Biochemist: The target is a lactococcin 972 family bacteriocin from Lachnospiraceae: MTKGINKRLKKSISLAVTSIMVTLSISTTAFASPVFYTSEEGIGIEVNNSVGDVQTRAVIEGDKVSVLGGTLWATWNNGVTFRANYDHSYKVHRCSATNDHETRMRSEWASPGVRAISPWLSQTLSNNKVWASTEE

The starting nanobody, numbered sequentially along its chain, is: QVQLVESGGGLVQAGGSLRLSCAASGSIFSINTMGWYRQAPGKQRELVAAINSDGYTNIADSVKGRFTISRDNAKNTVYLQMNSLKPGDTAVYYCNLITFGRYTSDEYWGQGTQVTVSS

Folding the sequences together gives this model.
């Protein structure tokens, strides 16, 4: 759809928020709401290696977040490498990982009920993100 | 084709030092991670240390303060300096490489080098 900017400008003030989506949470302890981002990769979150410690287990699963009706999270390997995972029970879906390099690791499109998993990506100092996308 | 060549293993007395090297050759993207894992007989392979091409490191708690990881990006070579060695450090040490293209990543393993620490 070539969304006519003019036609949707009056109603698309909510669409103008598509670049960055911020969820405010008043939760002080149980869980912090992530900041949501929007890009051509879909809806995303920033991730970090919250463990900082890759003990005897080389692979660590990050926190899971609800996105677009599915579940998005990162997997960390060796403490300096991550990838995206995305589950969706009823939509064709995909996930991807990005960082501050000009690299982007996209999964294949997955059928409902099949986990989407991106290739591995090296972490950078900041802007390590995982993304979810669905087909309408 | 990517190849990993490990060197520097051997027999050493407790308290001694060894320096492991792993040189990667072949078609390797400049953005990559390299690391060392170890496996003792009857035990699961465990991460020892990892470093990426940006210089970020992770070192396992069991060897922090004794082992140091570093790399030479121009040579695609990773080093593990192992100081204050203990008999519990005895294992086969494996080099690992994950290389990152624009859209794909690939993982490679070395054949391993034996490190034996005698008491």
């Amino acid at each position: 759809m070539t969304k006519g900017i003019n036609k949707r400008l009056k109603k698309s003030i909510s669409l103008a928020v598509t670049s960055i989506m911020v969820t405010l949470s008043i939760s002080t302890t149980a869980f912090a709401s992530p900041v949501f981002y929007t890009s051509e990769e879909g809806i995303g979150i920033e991730v970090n290696n919250s463990v900082g410690d890759v003990q005897t287990r080389a692979v660590i699963e990050g926190d899971k977040v609800s996105v677009l009706g599915g579940t998005l999270w990162a997997t960390w390997n060796n403490g300096v490498t991550f990838r995206a995972n995305y589950d969706h029970s009823y939509k064709v879906h995909r996930c991807s990982a990005t960082n501050d390099h000009e690299t982007r690791m996209r999964s294949e499109w997955a059928s409902p009920g099949v986990r989407a998993i991106s290739p591995w990506l090296s972490q950078t100092l900041s802007n390590n993100k995982v993304w979810a996308s669905t087909e309408e | 084709q990517v190849q990993l060549v490990e060197s520097g293993g051997g027999l050493v007395q407790a308290g001694g030092s060894l320096r492991l090297s792993c040189a990667a050759s072949g078609s390797i993207f400049s953005i990559n991670t390299m690391g060392w894992y170890r496996q003792a007989p009857g035990k699961q392979r465990e991460l020892v240390a990892a470093i990426n091409s940006d210089g970020y490191t992770n070192i396992a708690d069991s060897v922090k303060g004794r082992f140091t990881i570093s790399r030479d990006n121009a040579k695609n070579t990773v080093y593990l300096q192992m100081n204050s060695l203990k008999p519990g450090d005895t294992a086969v040490y494996y080099c690992n490489l994950i290389t990152f293209g624009r859209y794909t990543s690939d993982e490679y393993w070395g054949q391993g080098t034996q490190v034996t620490v005698s008491s």

Structural biologist: All structures and binding changes here come from a computational model, not from measurement.

Biochemist: What happens with Asn52→Tyr and Gly101→His?

Structural biologist: Asn52, in CDR2, rests against target Val80 and hydrogen-bonds to target Ser122 and the Gln123 backbone. Gly101, in CDR3, only grazes target Thr103 and Met105. Predicted affinity decreases sharply, and no reliable complex emerges. A tyrosine ring probably cannot fit where the small amide makes its bonds, though the histidine may contribute.

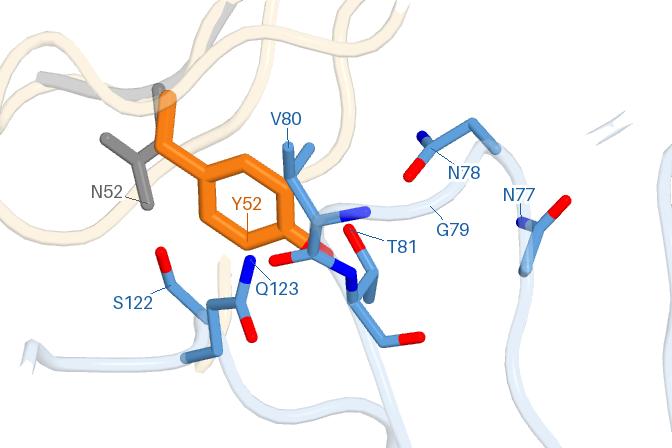
Asn52→Tyr laid onto the template's pose, with the old side chain gray, the new one orange, and target residues including Val80, Ser122 and Gln123 blue. Throughout, dashed lines are the polar contacts of just the one model drawn; a bond that most other predictions lack is treated as absent in the text.

Biochemist: So the starting design remains the template. What about Thr33→His?

Structural biologist: Thr33, in CDR1, lies against target Val80. This variant is a far poorer predicted binder, with no trustworthy placement on the target. Since the swap comes alone, it suggests that this position lacks room for an imidazole ring.

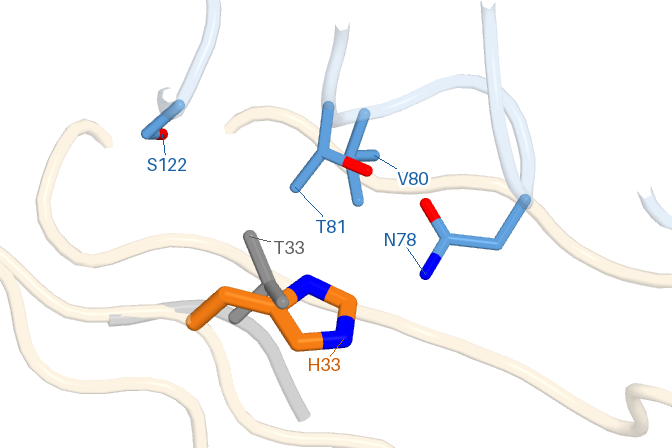
Thr33→His beside target Asn78, Val80, Thr81 and Ser122.

Biochemist: And Asn96→Leu with Phe100→His, both in CDR3?

Structural biologist: Asn96 just brushes target Asn78, while Phe100 nestles among target Thr81, Met105, Trp120, Leu121 and Ser122. The pair is computed to be strongly unfavorable, and the binding mode becomes uncertain. Polar histidine may suit that largely hydrophobic patch poorly, but its effect cannot be separated from the leucine's.

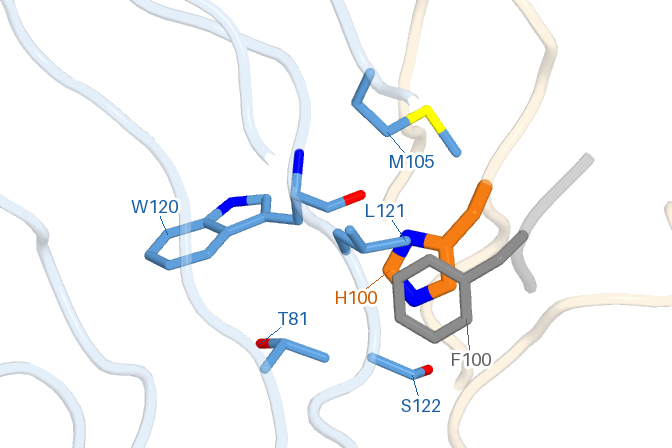
Phe100→His among target Thr81, Met105, Trp120, Leu121 and Ser122.

Biochemist: How do Tyr56→Arg and Tyr103→Leu fare?

Structural biologist: Tyr56, in CDR2, covers target Thr124 and Leu125 and hydrogen-bonds to the latter's backbone. Tyr103, in CDR3, leans on target Arg104. Predicted affinity decreases greatly, leaving no dependable structure to inspect. Two aromatic surfaces go at once, and a charged arginine may be a poor partner for the target's leucine.

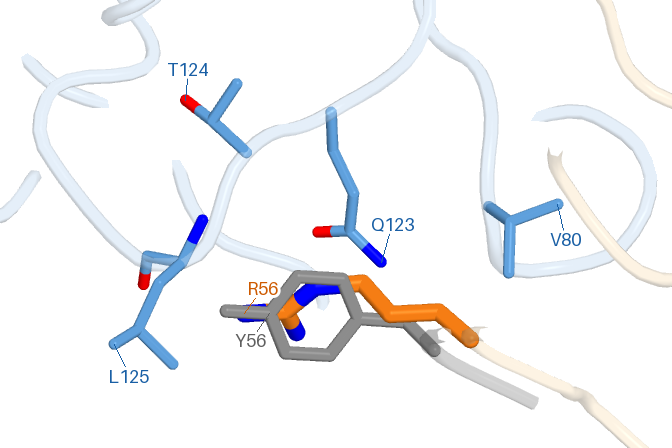
Tyr56→Arg near target Val80, Gln123, Thr124 and Leu125.

Biochemist: What of Thr33→Ser with Thr104→Gly?

Structural biologist: Thr33 has its contact with target Val80, and Thr104, in CDR3, hardly reaches target Met105. The variant is a poorer predicted binder. Ser33 only skims target Asn78, Val80 and Thr81, as Gly104 does target Met105 and Pro119. Target Arg104 also loses its backbone hydrogen bond with binder Arg102 and its packing with binder Tyr103. Removing a methyl group may loosen the fit at position 33, and glycine may let CDR3 shift.

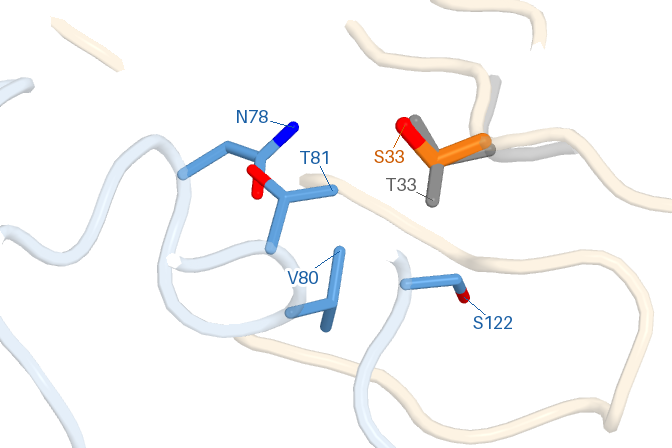
Thr33→Ser with target Asn78, Val80, Thr81 and Ser122.

Biochemist: And Ile31→Asn with Asp54→Ser?

Structural biologist: Both original residues engage target His101, Ile31 by packing from CDR1 and Asp54 by a hydrogen bond from CDR2. Replacing them is computed to be highly unfavorable, and the nanobody cannot be placed with confidence. A plausible reason is that both holds on that histidine weaken together.

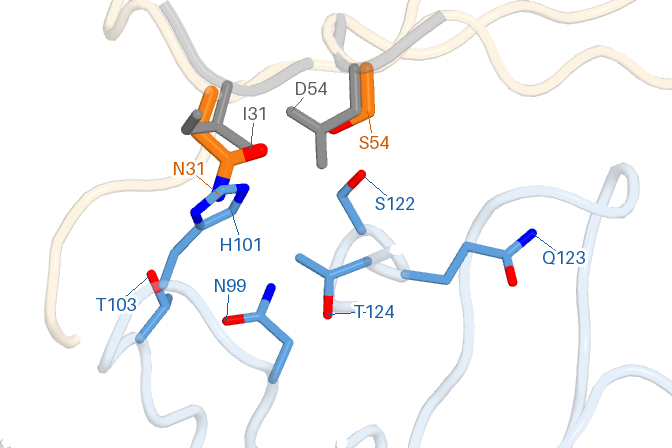
Ile31→Asn and Asp54→Ser around target Asn99, His101, Thr103 and Ser122.

Biochemist: What does Gly101→Ala do by itself?

Structural biologist: Binder Gly101 has only glancing contact with target Thr103 and Met105. Predicted affinity is essentially unchanged, so the template keeps glycine. Alanine meets the same residues just as lightly, and its methyl seems tolerated without being useful. Framework Asp61 no longer sits near the like-charged target Asp53, but that brings no evident benefit.

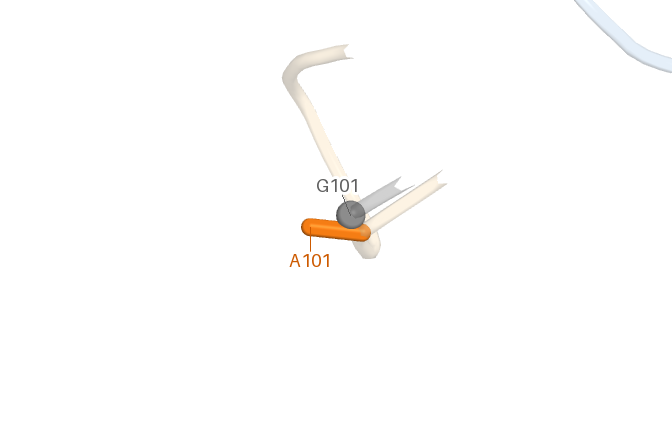
Gly101→Ala, with no target residue near enough to be drawn.

Biochemist: How about Asn96→His with Phe100→Met?

Structural biologist: Asn96 sits at the fringe of target Asn78, and Phe100 occupies the patch around target Met105 and Trp120. Predicted affinity increases, and this variant becomes the template. Met100 retains target Met105, Trp120, Leu121 and Ser122 but gives up Thr81, while His96 lightly meets target Asn77 and Asn78.

Elsewhere, binder Thr33 gains hydrogen bonds to target Asn78 and Thr81, and framework Tyr37 gains one to target Asn77. Binder Asn58 and Tyr103 stop packing against target Val54 and Arg104, respectively. Flexible methionine may preserve the hydrophobic contact while letting polar neighbors settle closer, although neither swap can be credited alone.

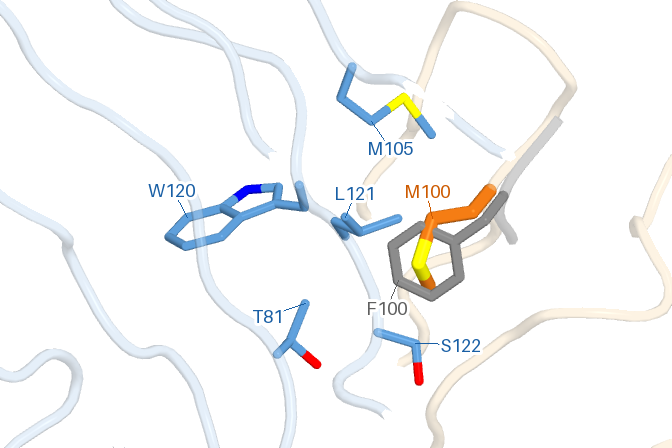
Phe100→Met among target Thr81, Met105, Trp120, Leu121 and Ser122.

Biochemist: With His96 and Met100 carried forward, what does Asp54→Asn do?

Structural biologist: Asp54 hydrogen-bonds to target His101. The swap makes a poorer predicted binder. Asn54 loses the bond and scarcely contacts the histidine. The two side chains are nearly the same size, so the carboxylate itself probably matters, as a stronger hydrogen-bond acceptor and a charge partner if the histidine is protonated.

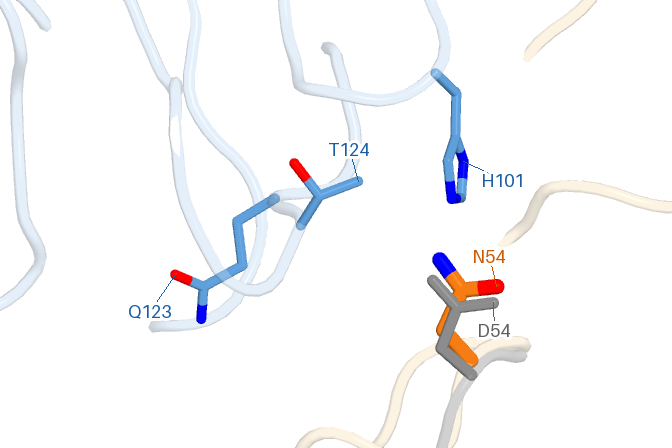
Asp54→Asn beside target His101, Gln123 and Thr124.

Biochemist: And Thr57→Ser with Tyr103→Glu?

Structural biologist: Thr57, in CDR2, grazes target Val80, and Tyr103 now only skirts target Arg104, Met105 and Pro119. Predicted affinity stays about level, and neither swap is kept. Both replacements make the same faint contacts. One might expect glutamate to pair with the target's arginine, but no salt bridge appears.

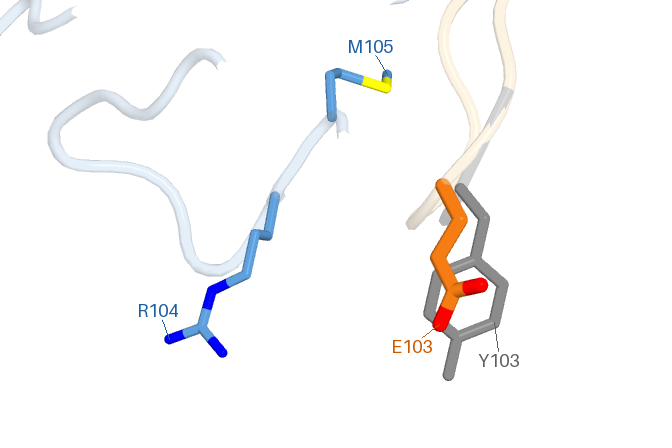
Tyr103→Glu near target Arg104 and Met105.

Biochemist: What comes of Ile31→Tyr and Ile98→Val?

Structural biologist: In this template, Ile31 merely brushes target His101 and Ser122, whereas Ile98, in CDR3, fits against target Asn77, Thr81 and Trp120. Predicted affinity decreases. Tyr31 does pack against target His101, Thr103 and Ser122, and hydrogen-bonds to target Asn99 and the Ser122 backbone. However, Val98 hardly reaches target Thr81 and Trp120, and binder Thr33 trades its bond to target Asn78 for one to Ser122. The packing lost at position 98 may outweigh what tyrosine adds, or the ring may itself disturb the fit.

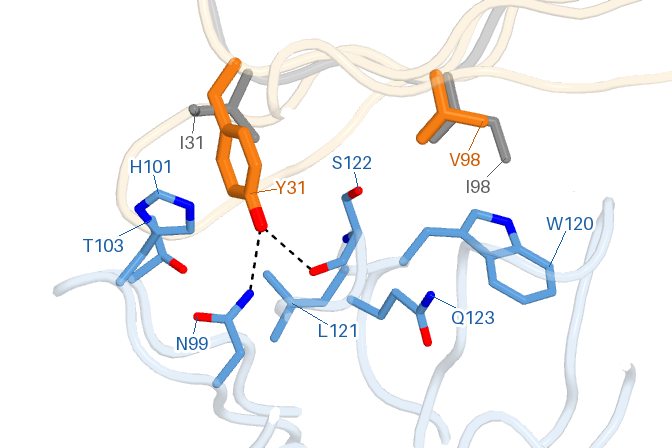
Ile31→Tyr and Ile98→Val with target residues including Asn99, His101, Trp120 and Ser122.

Biochemist: What about His96→Arg with Gly101→Gln?

Structural biologist: Both positions make only marginal contact, His96 with target Asn77 and Asn78, and Gly101 with target Thr103 and Met105. The variant is a much poorer predicted binder, without a credible bound arrangement. Those sparse contacts do not explain the loss, though longer side chains might crowd the interface or reshape CDR3.

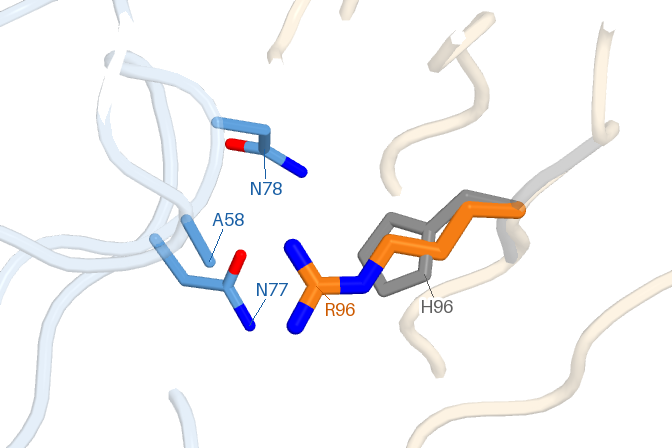
His96→Arg laid onto the template's pose, near target Ala58, Asn77 and Asn78.

Biochemist: And Tyr103→Asn alone?

Structural biologist: Tyr103 lies loosely beside target Arg104, Met105 and Pro119. The swap is computed to be favorable and joins the template. Asn103 forms a hydrogen bond to the backbone of target Arg106. Its short amide seems to offer a geometry that neither tyrosine nor the earlier glutamate achieves.

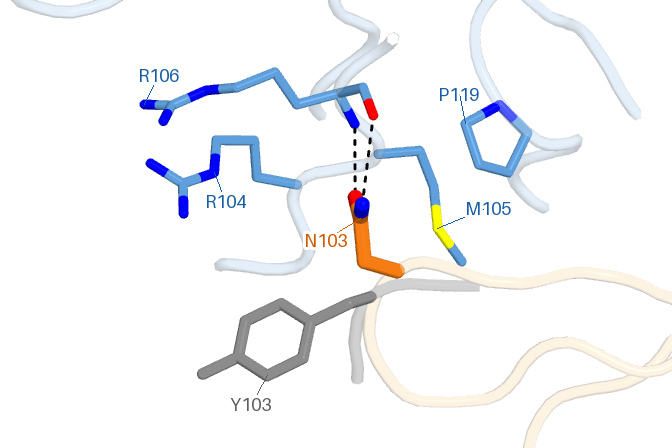
Tyr103→Asn with target Arg104, Met105, Arg106 and Pro119.

Biochemist: On that template, how do Asn52→Leu and Ser105→Tyr fare?

Structural biologist: Asn52 still bonds to target Ser122 and the Gln123 backbone. Ser105, in CDR3, sits against target Trp120 and hydrogen-bonds to its backbone. Predicted affinity decreases steeply, and the modelled complex is too uncertain to interpret. Leucine cannot make the amide's bonds, and tyrosine probably overfills the serine's space, so either could be responsible.

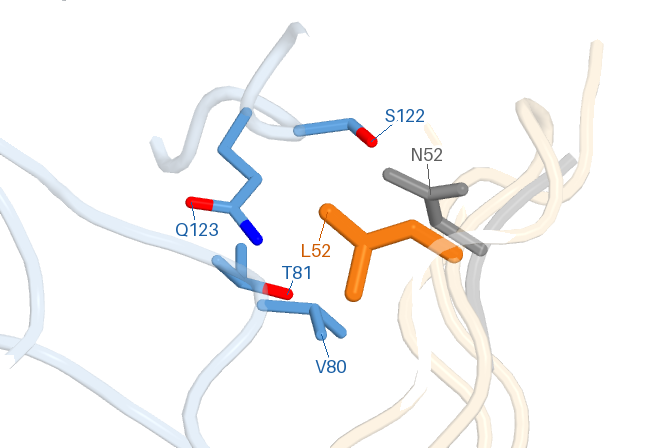
Asn52→Leu laid onto the template's pose, beside target Val80, Thr81, Ser122 and Gln123.

Biochemist: What about Asn52→Gln with Met100→Thr?

Structural biologist: Asn52 bridges target Val80, Ser122 and Gln123, while Met100 covers target Met105 and the stretch from Trp120 to Ser122. Together the swaps are computed to be very unfavorable, with no convincing binding mode. Glutamine's extra methylene may push the amide out of position, and short, branched threonine probably cannot span the hydrophobic patch.

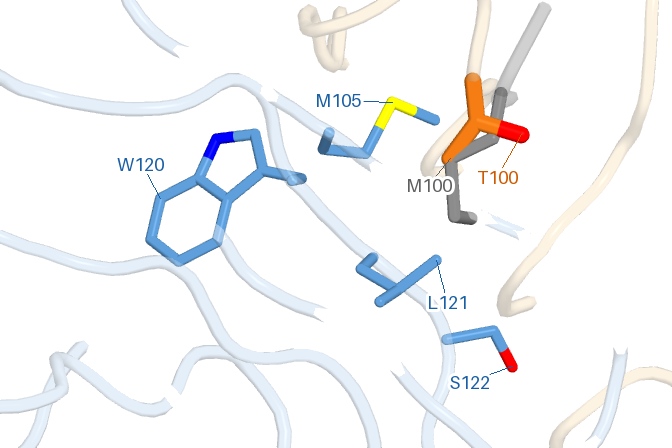
Met100→Thr laid onto the template's pose, among target Met105, Trp120, Leu121 and Ser122.

Biochemist: And Asp54→Leu with Ser105→Gly?

Structural biologist: Asp54 now both hydrogen-bonds to and presses against target His101, and Ser105 holds target Trp120. This is a far poorer predicted binder, whose position on the target is unresolved. Neither replacement offers a side-chain hydrogen bond, so two polar anchors are probably lost together.

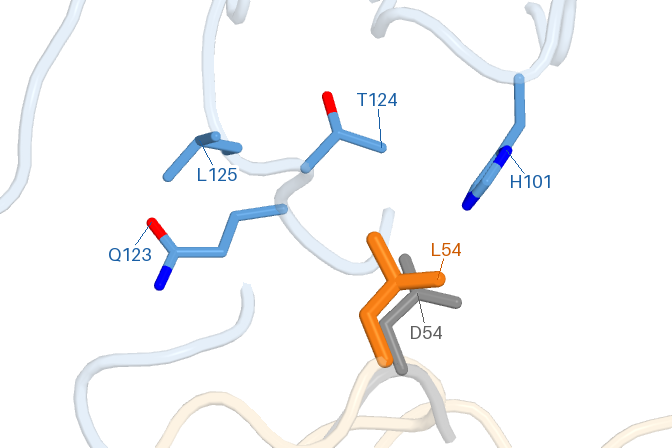
Asp54→Leu laid onto the template's pose, near target His101, Gln123, Thr124 and Leu125.

Biochemist: Which design comes out best overall?

Structural biologist: The one carrying Asn96→His, Phe100→Met and Tyr103→Asn, a far better predicted binder than the start, with a confidently modelled interface: QVQLVESGGGLVQAGGSLRLSCAASGSIFSINTMGWYRQAPGKQRELVAAINSDGYTNIADSVKGRFTISRDNAKNTVYLQMNSLKPGDTAVYYCHLITMGRNTSDEYWGQGTQVTVSS

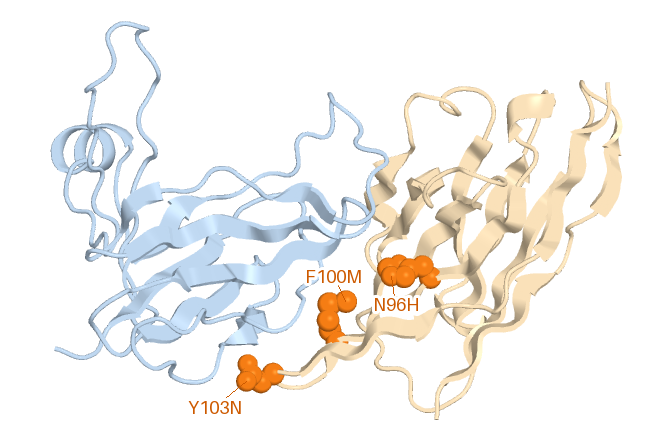
The final complex, with the target pale blue, the binder pale orange, and side chains that differ from the start as orange spheres.

Biochemist: So what does this target want from a binder?

Structural biologist: The predictions favor a hydrophobic center surrounded by short polar side chains. Binder Ile98 and Met100 supply that center around target Trp120, with methionine favored in combination with His96. Around it, the binder's hydrogen bonds run from Thr33 to target Asn78 and Thr81, from Asn52 to target Ser122 and Gln123, and from the Asp54 carboxylate to target His101. Binder Asn103 and Ser105 reach the target backbone at Arg106 and Trp120.

Binder Tyr56 adds an aromatic surface against target Thr124 and Leu125. Binder Tyr37, Leu47, Ala50, Asn58 and Glu107 surround target Asn77 and Asn78, although no variant probes them.

The clearest things to avoid, from single swaps, are histidine at binder position 33 and a neutral amide at 54. Paired swaps argue more tentatively against replacing Asn52, Tyr56 or Ser105, shortening Ile98, making position 100 polar, or putting long side chains at 96 and 101. Here the predictions generally favor a well-placed small hydrogen-bonding group over added bulk.